A binder to this site on the translation elongation factor EFTu-like domain-containing protein faces a mixed chemical problem. Strands and loops present aliphatic side chains among polar and charged ones, and covering the former risks stripping water from the latter. Every structure and binding outcome described here is computed rather than measured.

Target sequence: MEEEIGVVMHYFTKIGVAVVKIERGSLKVGDKIHIRGHTTDFTQLVESMQVEHEPIQEATPGQSIGLKVVERVREGDKVYKIIE

Starting antibody Fv: VH: DVQLQESGPSLVKPSQTLSLTCSVTGDSGTSRQISWIRKFPGNRLEYMGYVSSDGSTSYNPSLKSRISITRDTSKNQYYLDLNSVTTEDTATYYCANLIRGYWGQGTLVTVSA VL: DIVLTQSPATLSVTPGNSVSLSCRASQSVLTLFHWYQQKSHESPRLLIKYARILESGIPSRFSGSGSGTDFTLSINSVETEDFGMYFCQQGYKRPYTFGGGTKLEIK

Structure prediction before any mutation:
């Protein structure tokens, strides 16, 4: 089961980090995510997240976070949390 | 350089508790998810469970009444306790950070009278 | 539990030739799927993460493909240090599980 929790706002190609706005739910390090868009479809674990260059363990609605991603993403791609 | 190292007894008697320690060095020691995996004779790998950065745990249901995984973040150590062991628990035990792909060297534990 | 079935159980290959190892999951694991190498008396070494992402420090002759239920590890031009056991692992649904392994040996 998947819950849409946010959207990609920007992608820093050199460091592999997506800026993700969290719109609902929550996201923790170790969670399973599915990132989907027009040209994007992959899954990964949340390895690290940051706010203002500081590591965080959990993100909540209203935050924009830096999320390390394993593949290229694009603005507008949706971020889903996989719920077991 | 991040290093994980298992330690504990190499021989445990049936019905006793197997207790192992995973020591982590070369990292800040905060916010780490550590899993325990064992390899039986005959090369079968079994995921045992983990403790996450917030202290929550998840265990393989096949072990749930016998297993406890805990941590001491001040020592950067993670612990496996497996109760009521039998000879079928003889295996090489590994700790690992499966998110980052780091494994310890493994420690063989033999359960024998 | 999600069962991972690796085939073949043993592959005999002459160094310099290429091989493919198969792993099939009993249900979809999307791309939350990984390949490990384990040589005698060593711990598992992550080769490929998330089905197709090469781990840092792993030679480019290793590659992975697949999603869902069918996954392949390819080794182009096998070298003598590549012989050993290969395991697949799913991280999609707890309890996470491993395949039974493929032994890669010299022909």
């Amino acid at each position: 089961m998947e819950e849409e929790i946010g959207v990609v706002m920007h992608y820093f190609t050199k460091i592999g980090v997506a800026v993700v706005k969290i719109e609902r739910g929550s996201l923790k390090v170790g969670d399973k995510i599915h990132i989907r868009g027009h040209t994007t479809d992959f899954t990964q674990l949340v390895e690290s997240m940051q706010v203002e260059h500081e590591p965080i363990q959990e993100a909540t609605p209203g935050q924009s976070i830096g999320l390390k991603v394993v593949e290229r993403v694009r603005e507008g791609d949706k971020v889903y949390k996989i719920i077991e | 350089d991040v290093q994980l190292q298992e330690s504990g007894p190499s021989l445990v008697k049936p019905s006793q508790t197997l207790s192992l320690t995973c020591s982590v060095t070369g990292d800040s020691g905060t916010s780490r998810q550590i899993s325990w995996i064992r390899k039986f004779p005959g090369n079968r790998l079994e995921y045992m469970g983990y403790v996450s950065s917030d202290g929550s745990t998840s265990y393989n249901p096949s072990l749930k009444s016998r297993i406890s995984i805990t941590r001491d973040t001040s020592k950067n150590q993670y612990y496996l306790d497996l109760n009521s062991v039998t000879t079928e628990d003889t295996a090489t035990y590994y700790c690992a950070n499966l998110i980052r792909g780091y494994w310890g060297q493994g420690t063989l534990v033999t359960v024998s009278a | 539990d999600i069962v991972l079935t690796q085939s073949p159980a043993t592959l005999s290959v002459t160094p310099g030739n290429s091989v493919s190892l198969s792993c099939r999951a009993s249900q979809s694991v999307l791309t939350l799927f990984h390949w490990y190498q384990q040589k005698s008396h060593e711990s598992p070494r992550l080769l490929i993460k998330y089905a197709r992402i090469l781990e840092s420090g792993i030679p480019s002759r290793f590659s992975g493909s697949g999603s869902g239920t069918d996954f392949t590890l390819s080794i182009n031009s096998v070298e003598t240090e590549d012989f050993g056991m290969y395991f697949c692992q799913q991280g999609y649904k707890r309890p996470y599980t491993f395949g039974g392994g493929t032994k890669l040996e010299i022909k």

Numbering is sequential along each chain. Binder residues carry VH or VL, and unlabelled residues belong to the target. Each variant derives from the incumbent, the best design so far.

## Variant 1

VL Y50I, VL R94V and VL Y96D replace, respectively, a ring that lies against Q44 and V70 and hydrogen-bonds to the L45 backbone, a salt bridge to E84, and a hydrogen bond to K32. Toward the target, this variant is predicted to be much the weaker binder. No reliable pose emerges, and no single swap can be blamed.

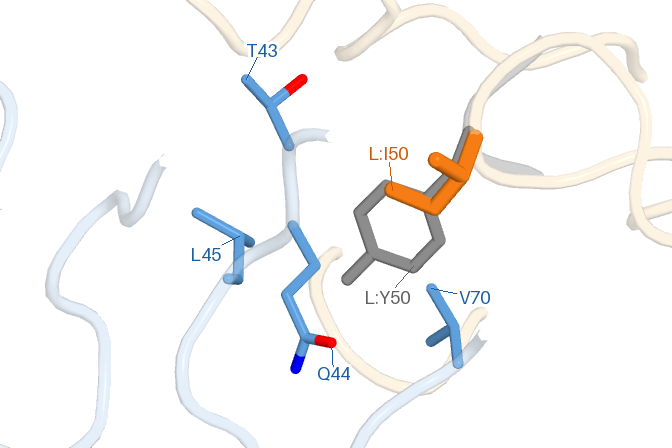
VL Y50I is overlaid on the earlier pose near T43, Q44, L45 and V70, with the old side chain gray, the new orange and target residues blue. Here and below, any dashes link polar atoms that lie close in one sampled model; some don't hold up in repeat predictions, and the text doesn't count them.

## Variant 2

VL Y50H and VL R94H change the same ring and salt bridge, while VL G91Q replaces a glycine grazing K32. Together they likely leave complex formation about unaffected. VL H50 contacts Q44, L45 and V70 without the hydrogen bond, and VL H94 only brushes E84. New contacts, including VL Q91 against L45 and a salt bridge from VL K49 to E47, may compensate. The incumbent stays.

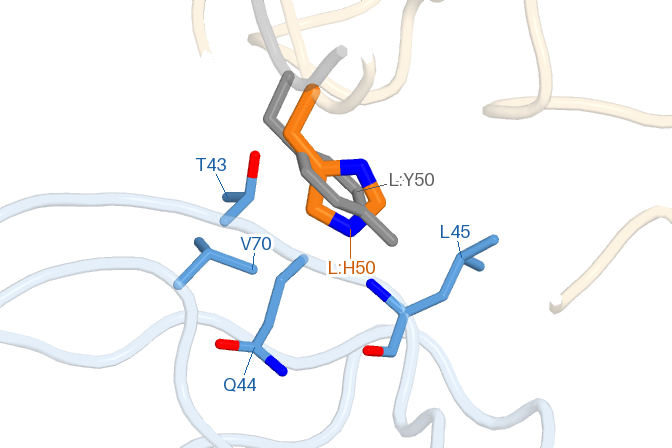
VL Y50H is shown with T43, Q44, L45 and V70.

## Variant 3

VL L32Y enlarges a CDR-L1 leucine resting on K32, T43 and Q44, while VL Y50I and VL I53K alter CDR-L2 contacts with Q44, L45, V70 and E71. In this variant, the modelled interaction is greatly weakened. Without a dependable pose, crowding by the tyrosine remains conjecture.

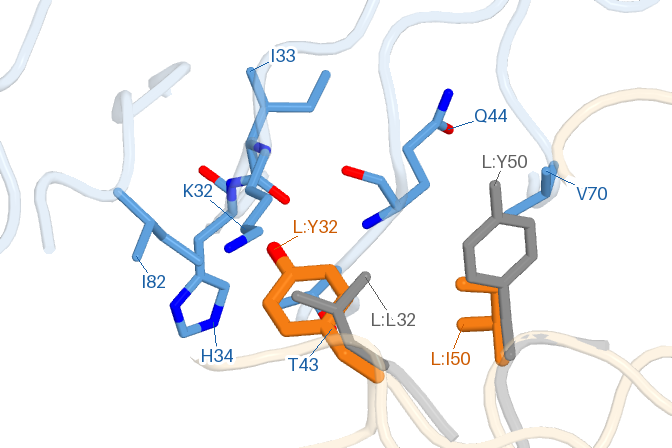
VL L32Y and VL Y50I are overlaid on the earlier pose near K32, T43, Q44 and V70.

## Variant 4

VL G91E puts an acid at the CDR-L3 glycine that grazes K32. The predicted interaction is essentially unaffected, and the swap is not kept. The glutamate hydrogen-bonds to K32 through its backbone but forms no salt bridge, so its charge apparently adds little.

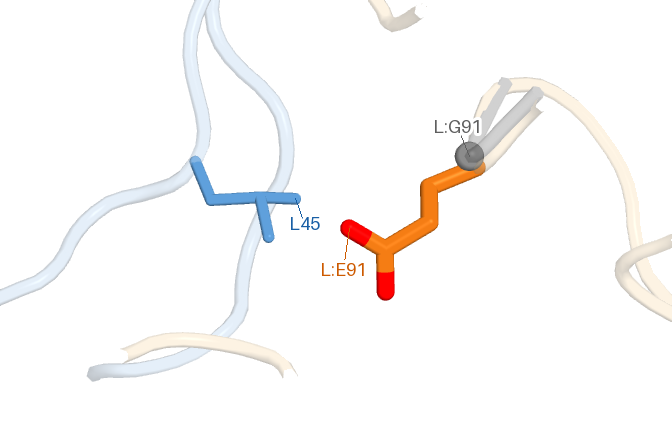
VL G91E is shown with L45.

## Variant 5

VL I53V trims one carbon from a CDR-L2 side chain touching E71. This variant is a stronger predicted binder than the incumbent and replaces it. The valine rests on V70, and VL Y50 gains contact with L45. A hydrocarbon neighbor plausibly suits this aliphatic position better than a glutamate does.

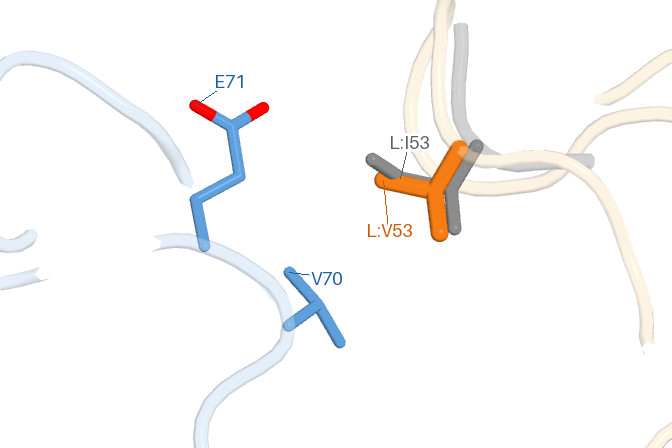
VL I53V is shown with V70 and E71.

## Variant 6

VL T31Y replaces a threonine hydrogen-bonded to T43 through both backbone and side chain, while VH S53K and VL G91V change residues skimming Q57 and K32. Toward the target, the variant is computed to be far weaker. It has no credible pose; disrupted pairing with T43 is one possible cause.

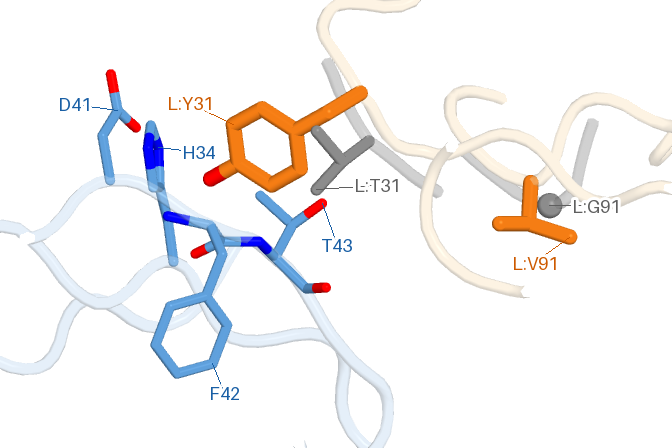
VL T31Y and VL G91V are overlaid on the earlier pose near H34, D41, F42 and T43.

## Variant 7

VH I99N puts an amide where a CDR-H3 isoleucine covers L45 and E47. The swap is predicted to disfavor complex formation strongly. Asparagine keeps only L45, and neighboring VH R100 also loses its packing against E47. The position seems to need nonpolar bulk, even beside an acid.

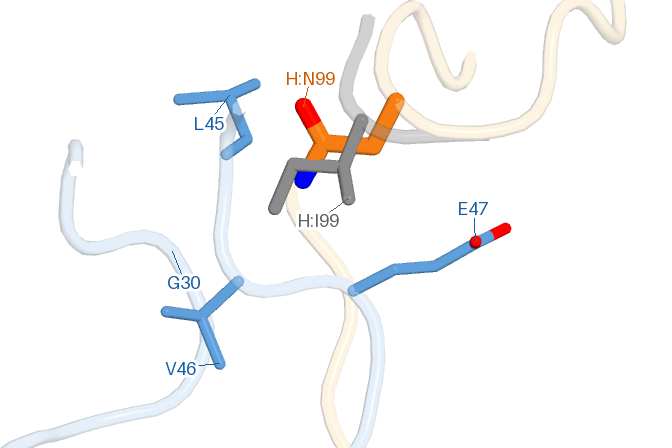
VH I99N is shown with G30, L45, V46 and E47.

## Variant 8

VL L32F enlarges the leucine on K32, T43 and Q44, VL R52S removes an arginine bonded to E71 and the D41 backbone, and VL Y92H alters a contact with K32 and I82. In this variant, the computed interaction is severely weakened. No trustworthy pose explains why, although the missing salt bridge could contribute.

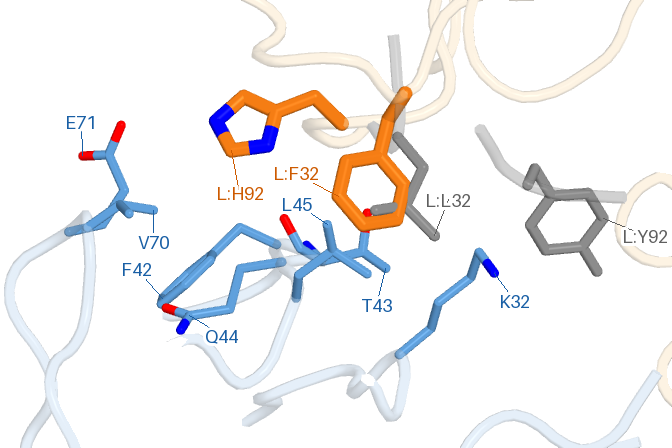
VL L32F and VL Y92H are shown with target residues including K32, T43, Q44 and L45.

## Variant 9

VH S31N changes a serine just reaching V29, and VL Y92L replaces the tyrosine that lies on I82 and bonds to K32 through its backbone. The predicted interaction benefits, and both swaps enter the incumbent. Leucine retains both contacts, VH N31 brushes Q57, and VL L32 gains L45. An aliphatic side chain appears sufficient against I82, though neither swap can take sole credit.

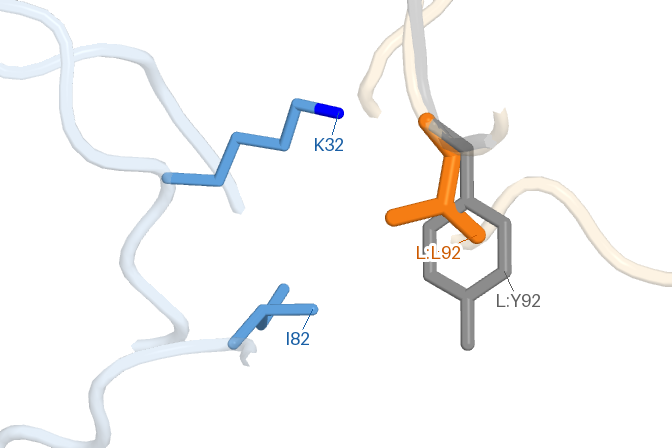
VL Y92L is shown with K32 and I82.

## Variant 10

VL Y96E replaces a CDR-L3 tyrosine that lies against K32 and hydrogen-bonds to it. This variant is a weaker predicted binder than the incumbent. Despite its complementary charge, glutamate makes no lasting target contact. The ring probably supplies reach and a surface for the lysine's hydrocarbon chain that a carboxylate cannot.

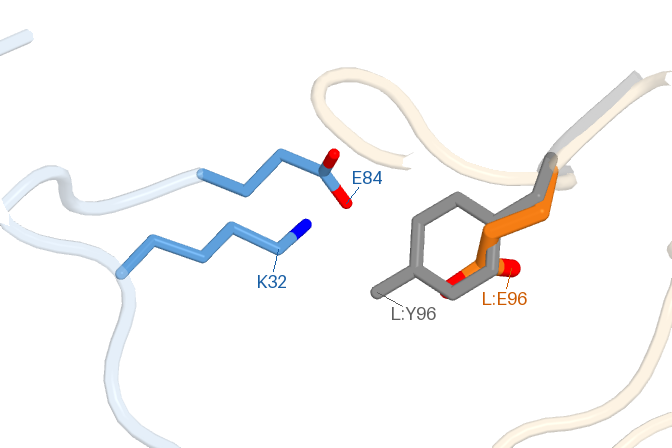
VL Y96E is shown with K32 and E84.

## Variant 11

VL R94Y removes an arginine that pairs with E84 while sitting near the like charge of K32. Toward the target, the variant is expected to be far weaker. The tyrosine only grazes K32, the pose shifts, and VL Y96 loses its hold on K32. The salt bridge may help position this loop, although variant 2 suggests that other changes can offset its loss.

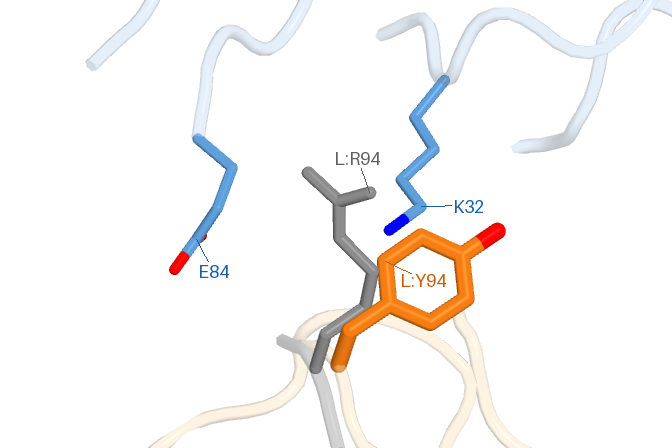
VL R94Y is shown with K32 and E84.

## Variant 12

VL Y50N shortens the residue spanning Q44, V70 and the L45 backbone. The swap is predicted to disfavor complex formation sharply. Asparagine still touches Q44 and V70, but the hydrogen bond disappears and VL L32 loses L45. Since histidine was tolerated without that bond, albeit among other swaps, the ring itself may matter.

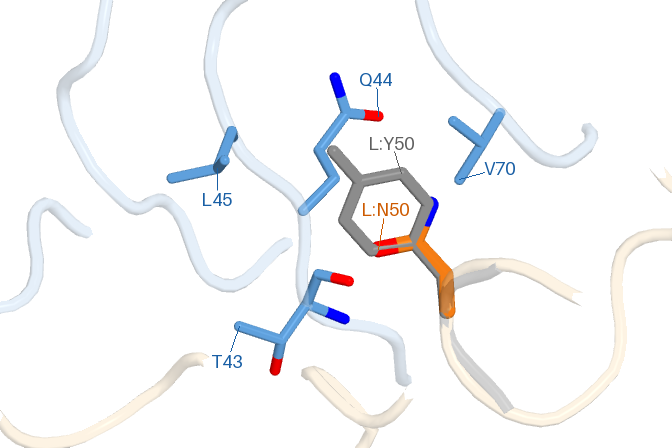
VL Y50N is shown with T43, Q44, L45 and V70.

## Variant 13

VL Y50I and VL V53F change two residues touching V70, effectively moving the aromatic ring along CDR-L2. In this variant, the modelled interaction is greatly weakened. As in the earlier variants carrying VL Y50I, no reliable pose results, which casts suspicion on that swap without isolating it.

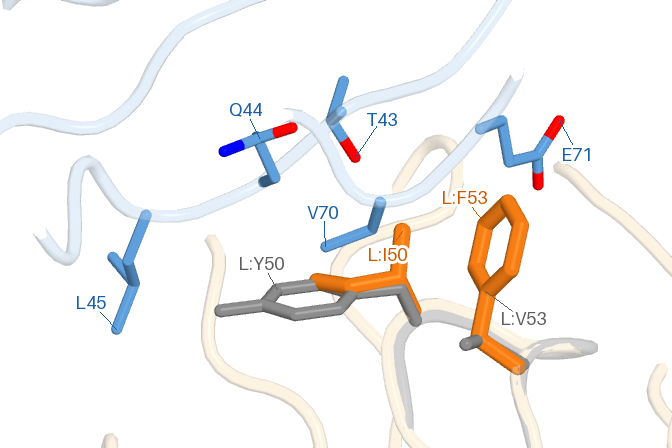
VL Y50I and VL V53F are overlaid on the earlier pose near Q44, L45, V70 and E71.

## Variant 14

VL V53I and VL L92Y restore the starting residues at positions touching V70 and, for the latter, K32 and I82. The predicted interaction suffers heavily. Isoleucine touches E71 as well as V70, while tyrosine keeps leucine's partners. These modest differences hardly explain so large a loss, but at least one of the smaller residues evidently matters.

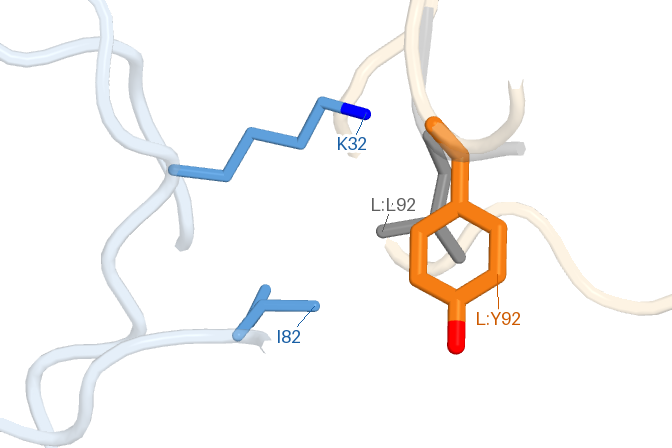
VL L92Y is shown with K32 and I82.

## Variant 15

VL T31L removes the hydroxyl bonded to T43, VL L32H replaces the leucine across K32 and T43 to L45, and VL V53R puts a charge at the V70 contact. This variant is a far weaker predicted binder than the incumbent. No convincing pose is found, and any of these changes in polarity could be responsible.

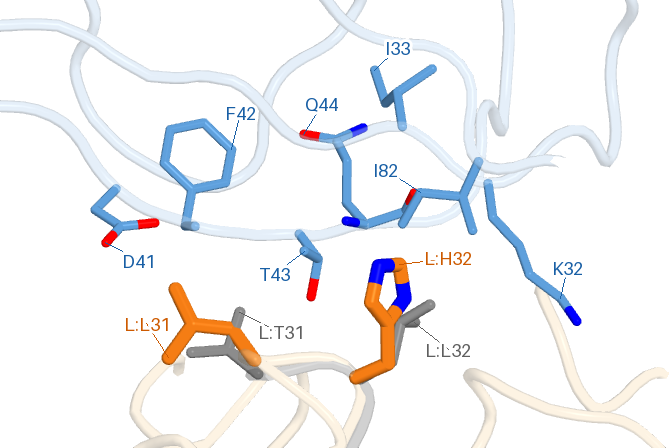
VL L32H and VL T31L are overlaid on the earlier pose near K32, D41, T43 and Q44.

## Variant 16

VH S53N and VH D54S in CDR-H2, with VH G101F in CDR-H3, change residues lacking persistent target contact. Toward the target, the variant is predicted to be the stronger binder, and it becomes the incumbent. The new residues make no persistent contact either, so contacts do not explain the gain. Altered loop conformation or reduced negative charge might contribute.

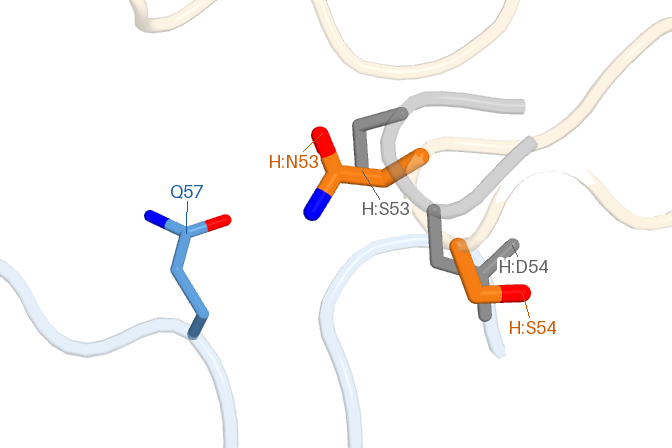
VH S53N and VH D54S are shown with Q57.

## The resulting design

Variant 16 is the best overall, with a confidently modelled interface and predicted binding far better than at the start. It carries VH S31N, VH S53N, VH D54S, VH G101F, VL I53V and VL Y92L.

Final sequence: VH: DVQLQESGPSLVKPSQTLSLTCSVTGDSGTNRQISWIRKFPGNRLEYMGYVSNSGSTSYNPSLKSRISITRDTSKNQYYLDLNSVTTEDTATYYCANLIRFYWGQGTLVTVSA VL: DIVLTQSPATLSVTPGNSVSLSCRASQSVLTLFHWYQQKSHESPRLLIKYARVLESGIPSRFSGSGSGTDFTLSINSVETEDFGMYFCQQGLKRPYTFGGGTKLEIK

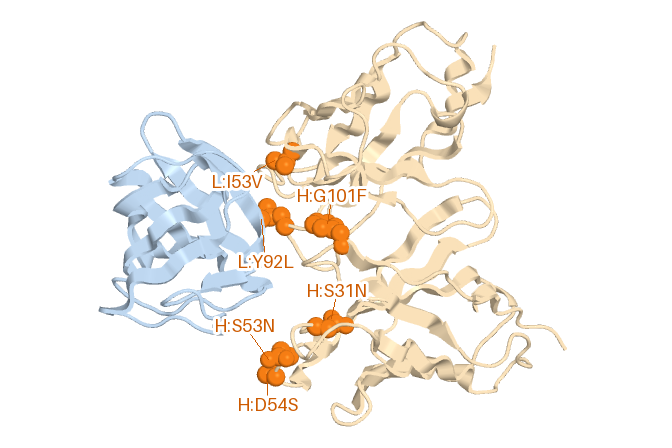
The final complex shows the target in pale blue and the binder in pale orange, with side chains that differ from the start as orange spheres.

The predictions favor an interface carried mostly by VL. They favor an aromatic ring at VL 50 against Q44 and V70, tyrosine at VL 96 against K32, and arginine at VL 94 opposite E84. Aliphatic residues suit three positions: valine at VL 53 on V70, leucine at VL 92 on I82, and isoleucine at VH 99 beside G30 and E47. VL T31 and VL L32 along the T43 strand, and VL R52 opposite E71, also appear worth keeping, although they were changed only in combinations.

The predictions argue against short amides at VL 50 or VH 99, tyrosine at VL 94 and, less certainly, bulky residues at VL 31, VL 32 or VL 53. Acids introduced near K32 bring no predicted gain, so fit and hydrogen bonding seem to serve that lysine better than opposite charge alone.